Design review of a minibinder against a Porphyromonas DUF1858 protein

The starting design was a 78-residue minibinder that laid two helices against a largely helical face of its target, a DUF1858 domain-containing protein from Porphyromonas. Every structure here was computed, and every change in binding reflects how a prediction model rated the interface, with nothing measured.

Target sequence: MDADKIPQEDLSTPTSDGLDLTDTITGETRLADLLRSYPWLRDKLQSINPAFKMLTTPFARLMIPKVSVAMMSERSGTDLEELITKLGQLIAEHERAK

Starting design: PPSAEERLRRRLRKRRLLRRLGRLMRRYRRAARRRAAAAGDEEEEEELAEEIDRLLDQMADVFFELGIIAAQDEAEAQ

In silico complex, binder last:
Amino acid sequence: MDADKIPQEDLSTPTSDGLDLTDTITGETRLADLLRSYPWLRDKLQSINPAFKMLTTPFARLMIPKVSVAMMSERSGTDLEELITKLGQLIAEHERAK
Amino acid sequence: PPSAEERLRRRLRKRRLLRRLGRLMRRYRRAARRRAAAAGDEEEEEELAEEIDRLLDQMADVFFELGIIAAQDEAEAQ
Repeated sequence: MDADKIPQEDLSTPTSDGLDLTDTITGETRLADLLRSYPWLRDKLQSINPAFKMLTTPFARLMIPKVSVAMMSERSGTDLEELITKLGQLIAEHERAK
Repeated sequence: PPSAEERLRRRLRKRRLLRRLGRLMRRYRRAARRRAAAAGDEEEEEELAEEIDRLLDQMADVFFELGIIAAQDEAEAQ
């Protein structure tokens, strides 16, 4: 068994292109992983909820590894399904503008 | 627009949150130093890692609450 990267075998699947990110993003999704994939997203989060502007501060880098999409929803009062949808919309818009 | 009482409550809450964040930051820094000094002691490293994890969770909670207050303050600046 080759466990050199991730325990799930689905990683070999050649997908994700043009996918509906609302199927990929869940409450368990870590913000750090989203920002690794989409670094520009940090500056767009406040368009979803102004409280997310604090994530653009230098201090937030210490906190970001502990932040999940569920935490963002719970703490900001943004409905979880709405948050996931808006995150996917921001990413889709940015990918289309490339 | 918020009343003077509402503005006072928010200011007091912000002050409490900032003091709590400061206390959490000091505990985090101390735990991080202890963990570095405990290299090679797996049991103590694990205990300190758990404490650091709990501290970071609490700091994140306070940080989000401060973000909500900042957003409210910006909305009132009109």

The binder's second helix made most of the contacts. Its Phe63 and Phe64 covered a methionine-rich patch that included target Met54, Met63, Met71 and Met72. Around them, binder Asp53 and Asp57 formed salt bridges with target Lys66, binder Asp61 with target Arg75, and binder Glu74 with target Lys53. From the first helix, Leu21 and Met25 rested on target Phe59, and Tyr28 on target Leu62. Each mutant was compared with the parent sequence, meaning the best design up to that point, and all mutations were in the binder.

The first mutant, with phenylalanine in place of Ala60 and glutamine in place of Asp61, scored far below the starting design. The alanine had sat against target Met63 and the aspartate had paired with target Arg75, but the mutant could not be placed on the target with confidence. The ring may have been too large for the alanine's space, or the lost charge may have mattered.

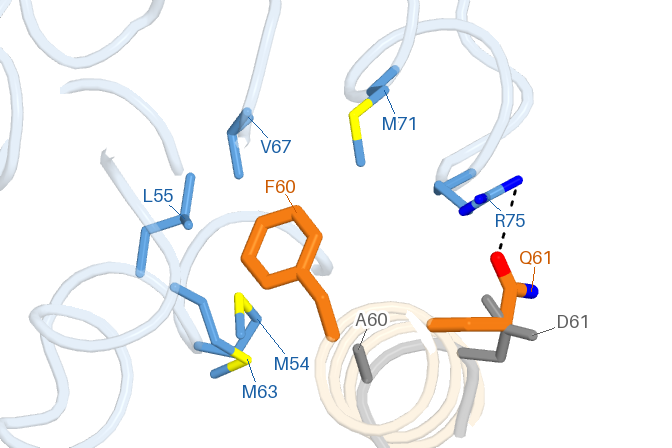
Phenylalanine in place of Ala60 and glutamine in place of Asp61 near target Met63, Met71 and Arg75, with old side chains in gray, new ones in orange and target residues in blue. In every panel, a dashed line is a polar contact in that particular model; only those that persist from model to model count as bonds in the text.

With phenylalanine in place of Leu21, leucine in place of Met25 and alanine in place of Gly67, predicted binding improved. Phe21 kept the contact with target Phe59 and also reached target Met63, while Leu25 left Phe59 and only grazed target Leu62. Ala67 settled against target Ala51 and Met54, which the glycine had scarcely reached, and binder Phe63 and Phe64 both picked up target Leu55. Fuller nonpolar contact and alanine's stronger helix preference were plausible contributors. All three mutations entered the parent sequence.

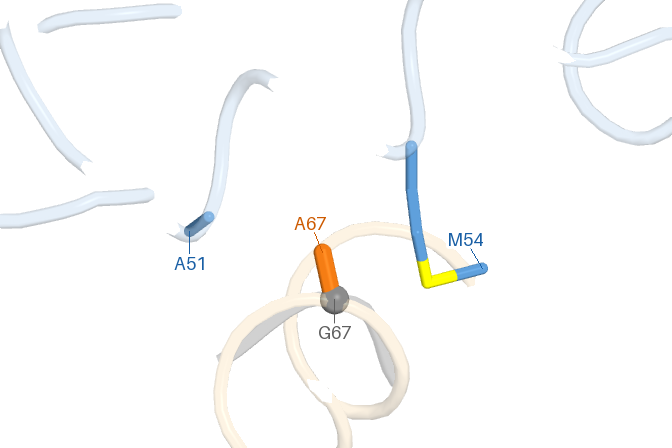
Alanine in place of Gly67, with target Ala51 and Met54.

Phenylalanine in place of Tyr28, together with serine in place of Asp61, was predicted to weaken binding. The ring at 28 still lay on target Leu62 without its hydroxyl, but the short, neutral serine gave up the salt bridge and hardly reached target Arg75. Binder Phe63 also lost target Phe59, and binder Phe64 lost target Leu55. The contacts pointed more toward position 61, although the mutations were not separated.

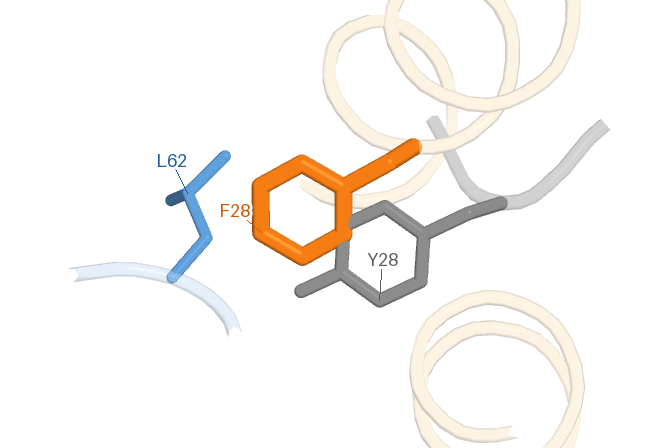
Phenylalanine in place of Tyr28, beside target Leu62.

A mutant with serine in place of Asp53 and valine in place of Ala60 scored above the parent sequence. Ser53 exchanged a salt bridge to target Lys66 for a hydrogen bond, while binder Asp57 still supplied a negative charge there. Valine made firm contact with target Met63 and Met71, which the alanine had only brushed in the parent sequence. A modest increase in bulk probably filled a gap between these flexible, oily side chains. Both mutations were carried forward.

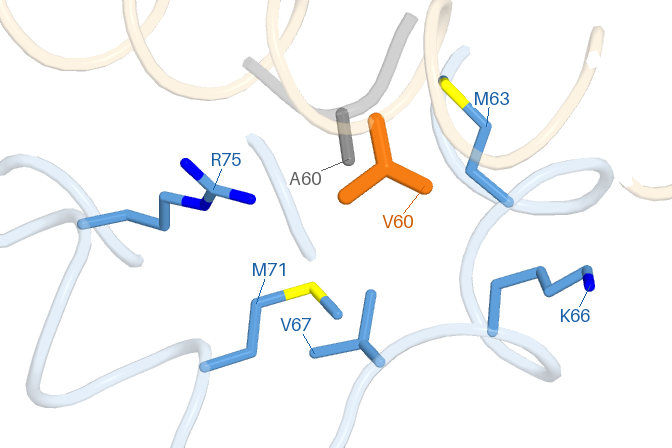
Valine in place of Ala60, among target Met63, Lys66, Val67, Met71 and Arg75.

Predicted binding was essentially unchanged by phenylalanine in place of Leu25, tyrosine in place of Asp61 and glutamine in place of Glu74. Phe25 gained a real contact with target Leu62, and Tyr61 lay against target Arg75, as aromatic rings often do with arginine. The salt bridges to target Arg75 and Lys53 were both gone, and binder Met59 lost target Met63. New nonpolar contact may have offset these losses. The parent sequence was retained.

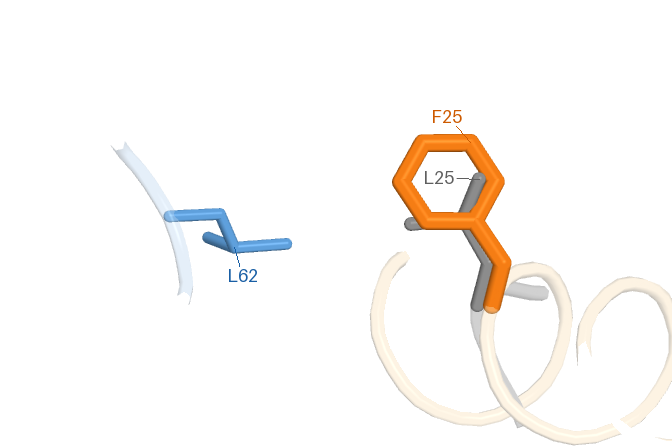
Phenylalanine in place of Leu25, next to target Leu62.

Glutamine in place of Asp61, valine in place of Ala67 and lysine in place of Glu74 made for what was expected to be a much weaker binder. No reliable pose emerged. The mutations removed the acidic partners of target Arg75 and Lys53, put a positive charge where Lys53 had been engaged, and enlarged the side chain facing target Ala51 and Met54. Any of these could have contributed.

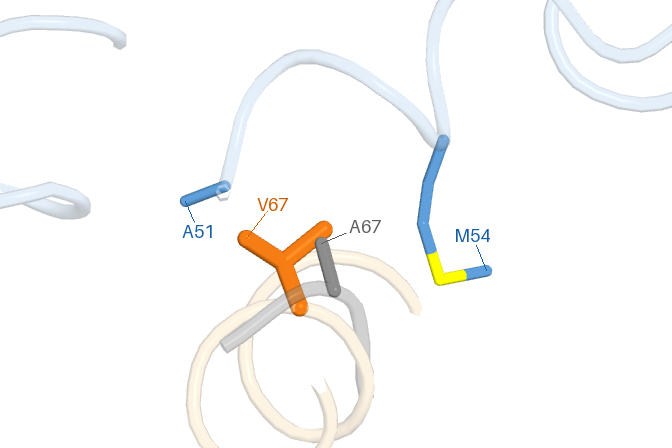
Valine in place of Ala67, with target Ala51 and Met54.

Methionine in place of Phe21, histidine in place of Ala67 and aspartate in place of Glu74 sharply reduced predicted binding. Met21 held target Phe59 but lost target Met63. His67 met target Met54 without Ala51, and binder Ala71 came away from target Pro50, suggesting that the larger side chain propped this end of the helix off the surface. Asp74 kept its charge but made no lasting contact, perhaps being too short to reach target Lys53.

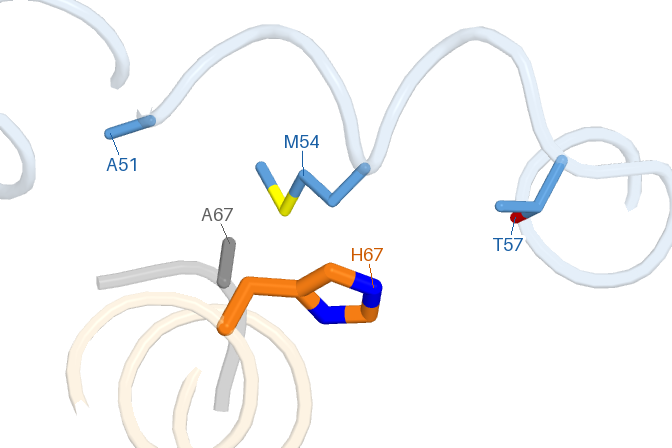
Histidine in place of Ala67, near target Ala51, Met54 and Thr57.

The mutant carrying asparagine in place of Asp57 and glycine in place of Phe64 fell far below the parent sequence. Phe64 had been nestled among target Leu55, Val67, Met71, Met72 and Arg75, and glycine left only a faint contact with Arg75. Neutral Asn57 also lost the salt bridge to target Lys66. Emptying the hydrophobic site was the likelier main cost, and glycine may have loosened the helix too.

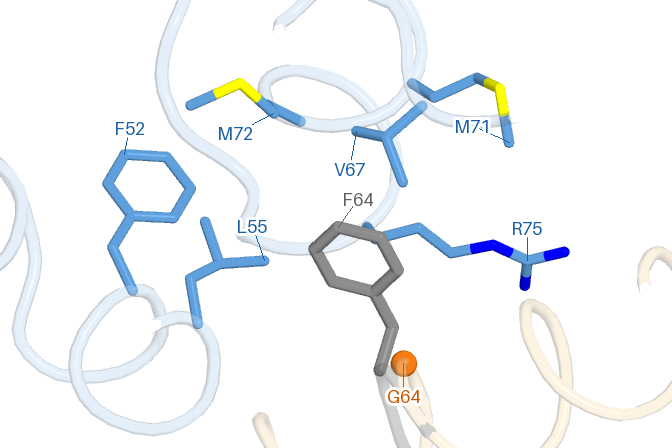
Glycine in place of Phe64, surrounded by target Phe52, Leu55, Val67, Met71, Met72 and Arg75.

Valine in place of Ala67, paired with arginine in place of Glu74, was expected to hurt binding badly. Arg74 lay against target Pro50, with no salt bridge to target Lys53. Val67 kept target Met54 but lost Ala51, while binder Ala71 lost target Pro50 and binder Phe64 lost target Met72. The resemblance to the histidine mutant suggested little room at 67, though the charge reversal could also explain the drop.

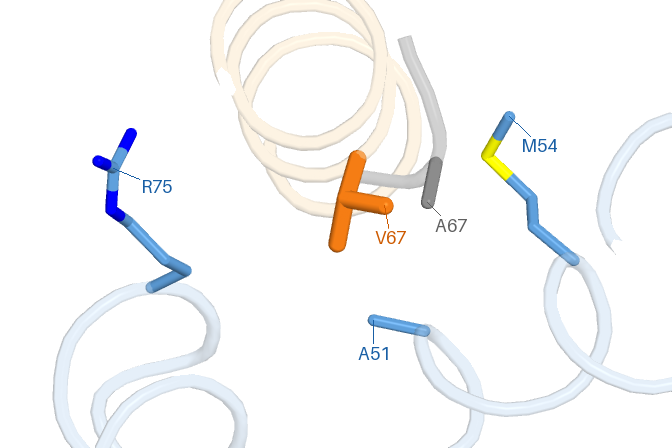
Valine in place of Ala67, with target Ala51, Met54 and Arg75.

Predicted binding dropped steeply with isoleucine in place of Leu25, isoleucine in place of Leu66 and proline in place of Ala71. The contacts changed only modestly. Ile25 lost a marginal touch on target Leu62, Ile66 pressed more closely on target Met54, and Pro71 kept target Pro50 but not Ala51. Proline lacks the backbone hydrogen that a helix uses for bonding, so distortion at this contact site was a possible cause.

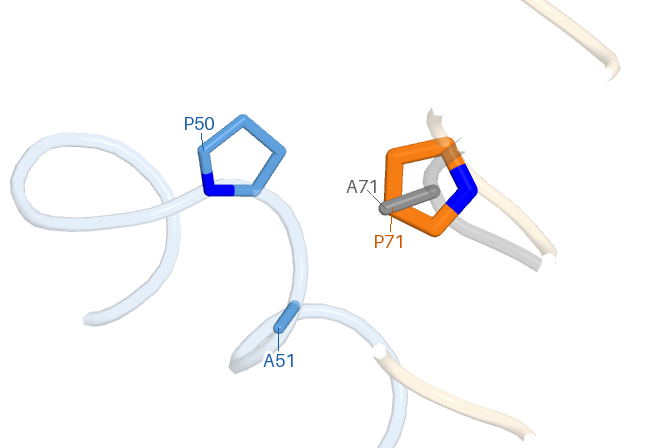
Proline in place of Ala71, facing target Pro50 and Ala51.

Alanine in place of Phe21, asparagine in place of Asp61 and lysine in place of Ile68 were together predicted to weaken binding greatly. Ala21 no longer reached target Phe59 or Met63, and Asn61 held target Arg75 by a hydrogen bond instead of a salt bridge. Lys68 brought a positive charge near that same arginine, where the isoleucine had made only light contact. The bridge from binder Glu74 to target Lys53 also disappeared. Lost hydrophobic cover and poorer charge matching probably added up.

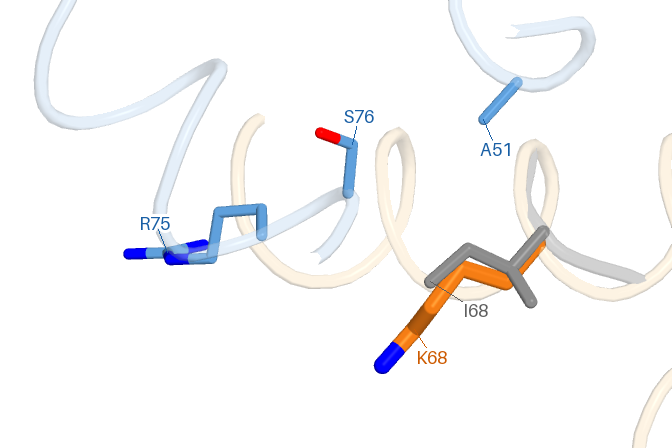
Lysine in place of Ile68, near target Ala51, Arg75 and Ser76.

A mutant with tyrosine in place of both Phe63 and Phe64, and serine in place of Ala67, scored far below the parent sequence. It yielded no trustworthy pose. Each mutation added a hydroxyl to a side chain that had faced mostly nonpolar residues, such as target Met54 and Leu55. Burying hydroxyls without hydrogen-bond partners is costly, which could account for the result.

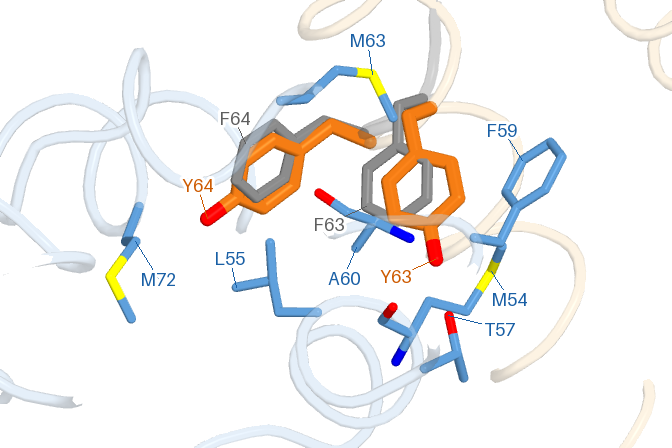
Tyrosine in place of Phe63 and Phe64, laid onto the parent sequence's pose, with target Met54, Leu55, Phe59, Met63 and Met72.

Histidine in place of Tyr28, lysine in place of Ala67 and arginine in place of Ala71 were expected to give a far weaker binder. Its position on the target was too uncertain for contacts to be read. The tyrosine had covered target Leu62, and the alanines had fitted closely against target Pro50, Ala51 and Met54. Long, charged side chains probably suited that close approach poorly.

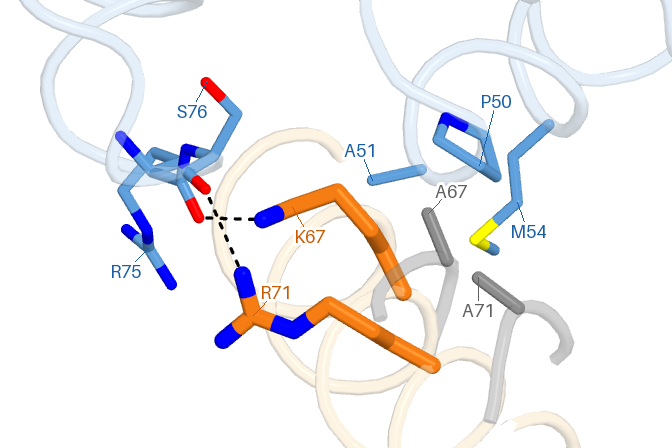
Lysine in place of Ala67 and arginine in place of Ala71, near target Pro50, Ala51, Met54 and Arg75.

Arginine in place of Tyr28, lysine in place of Arg35 and proline in place of Val62 left predicted binding about the same. Arg28 still leaned on target Leu62, presumably through the hydrocarbon part of its side chain. Binder positions 35 and 62 had no stable contact with the target before or after, and the contacts did not explain why a mid-helix proline was tolerated. None of the mutations was adopted.

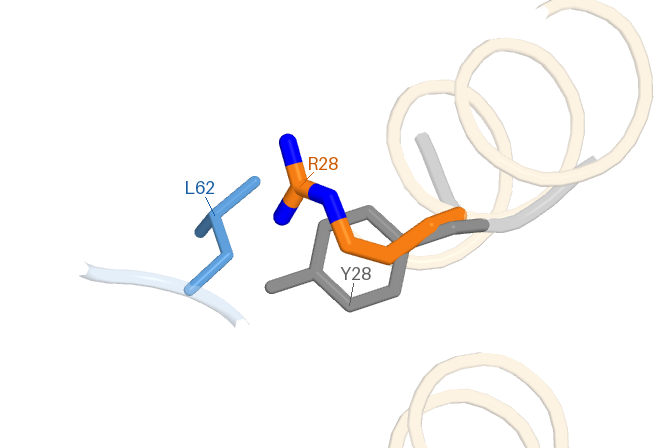
Arginine in place of Tyr28, beside target Leu62.

With isoleucine in place of Met59, arginine in place of Leu66 and arginine in place of Ala70, predicted binding was greatly reduced. Ile59 preserved the contact with target Met63. Leu66 had brushed target Met54 and Ala70 had rested on it, but neither arginine engaged the target. Replacing the nonpolar rim around that methionine with charges seemed the likelier cause.

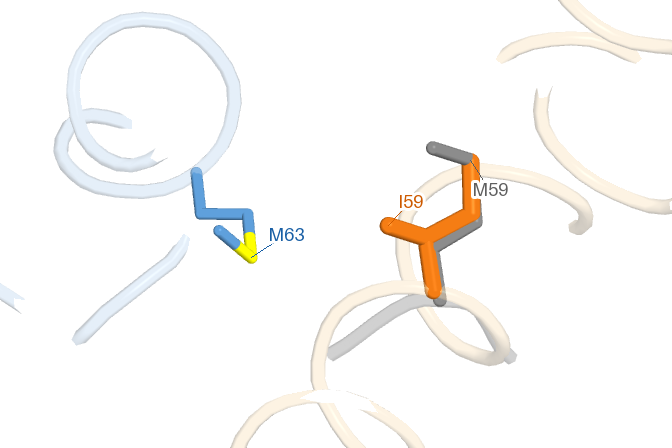
Isoleucine in place of Met59 beside target Met63, with the parent sequence's structure laid onto the mutant's pose.

Arginine in place of Leu8, methionine in place of Arg29 and tyrosine in place of Met59 were predicted to strengthen binding. Binder positions 8 and 29 remained out of steady contact. Tyr59 kept target Met63, added target Leu62 and formed a hydrogen bond to the backbone of target Phe59. Nearby, binder Phe64 gained target Met63 but lost Val67 and Met71, and binder Phe21 lost target Met63. A broad ring whose hydroxyl had a partner was the most plausible source of the gain, though it was not tested alone. This mutant became the parent sequence.

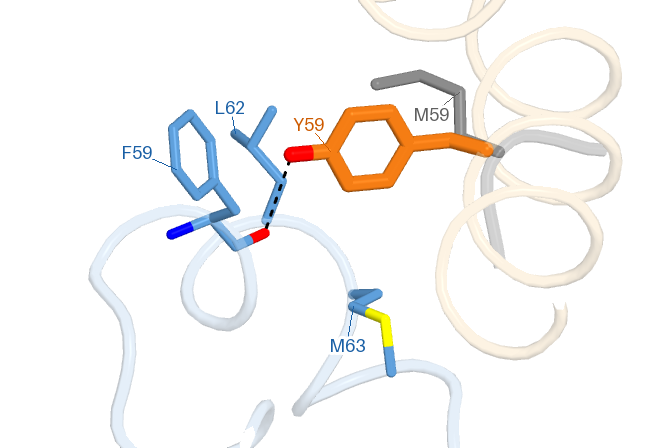
Tyrosine in place of Met59, with target Phe59, Leu62 and Met63.

The combination of arginine in place of Tyr28, glycine in place of Ala39 and valine in place of Ile68 scored below the parent sequence. Arg28 again rested on target Leu62, Gly39 sat in a loop away from the interface, and Val68 only skimmed target Ala51, Arg75 and Ser76. With so little altered, the contacts offered no clear explanation.

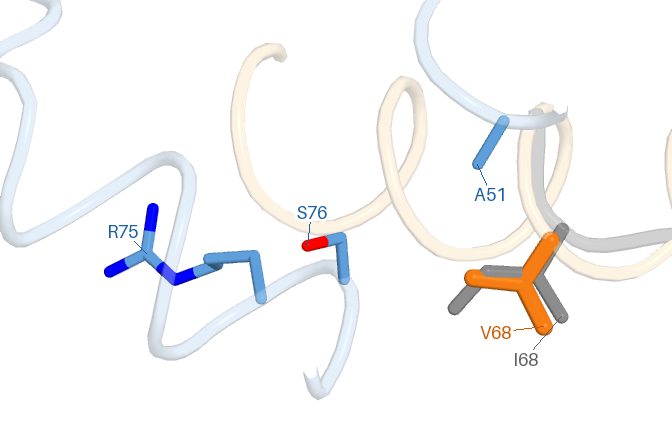
Valine in place of Ile68, near target Ala51, Arg75 and Ser76.

Methionine in place of Ser53, glutamate in place of Tyr59 and glutamine in place of Glu74 were expected to hurt binding severely. Met53 lay along target Lys66 without the hydrogen bond, and Gln74 scarcely reached target Lys53. Glu59 kept target Met63 but lost Leu62 and the backbone hydrogen bond. Since Gln74 had already appeared in a mutant with unchanged predicted binding, suspicion fell more on the other two mutations, especially the charge placed against a nonpolar surface.

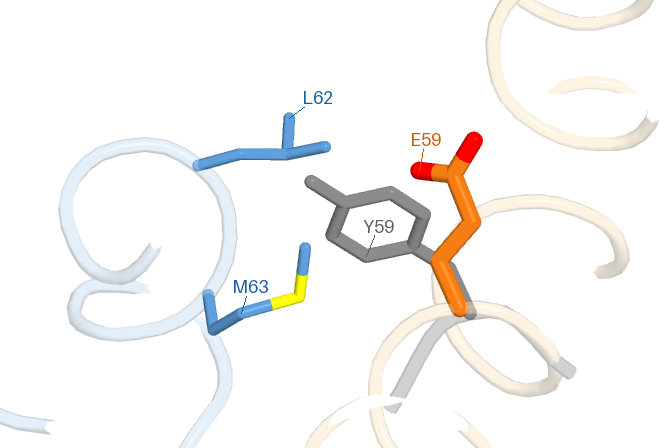
Glutamate in place of Tyr59 beside target Leu62 and Met63, with the parent sequence's structure laid onto the mutant's pose.

The best design overall was therefore the mutant that introduced Tyr59. It differed from the start by Arg8, Phe21, Leu25, Met29, Ser53, Tyr59, Val60 and Ala67. It had a confidently modelled interface and was expected to be a much stronger binder than the starting design.

Final design: PPSAEERRRRRLRKRRLLRRFGRLLRRYMRAARRRAAAAGDEEEEEELAEEISRLLDQYVDVFFELAIIAAQDEAEAQ

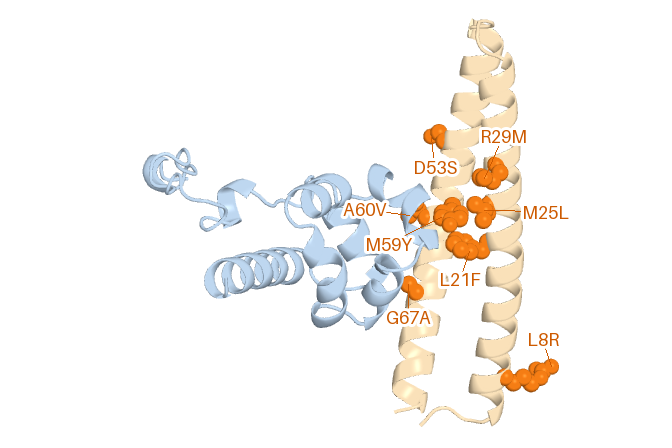
The whole final complex, with the target in pale blue, the binder in pale orange and the side chains that differ from the start as orange spheres.

The predictions favored a binder that covered the target's methionine-rich patch with nonpolar side chains of well-matched size. Binder Phe63 and Phe64 formed the center, with valine at 60 against target Met63, Val67 and Met71. Binder Phe21 covered target Phe59, and binder Tyr59 combined contact on target Leu62 and Met63 with a backbone hydrogen bond. Where the helix passed target Pro50, Ala51 and Met54, the favored residues were alanine at binder positions 67, 70 and 71 and leucine at 66.

At the edge, the predictions favored acidic or hydrogen-bonding partners for the target's basic residues: binder Ser53 and Asp57 for Lys66, Asp61 for Arg75, and Glu74 for Lys53. The salt bridges at 61 and 74 appeared useful but replaceable when other contacts compensated. The mutants that fared worst stripped a ring from binder position 21 or 64, added hydroxyls to the central phenylalanines, put a ring at 60, enlarged 67, placed proline at 71, or brought charge against the nonpolar patch or positive charge near target Lys53 and Arg75. Because every mutant combined mutations, these preferences remained inferences about the individual positions.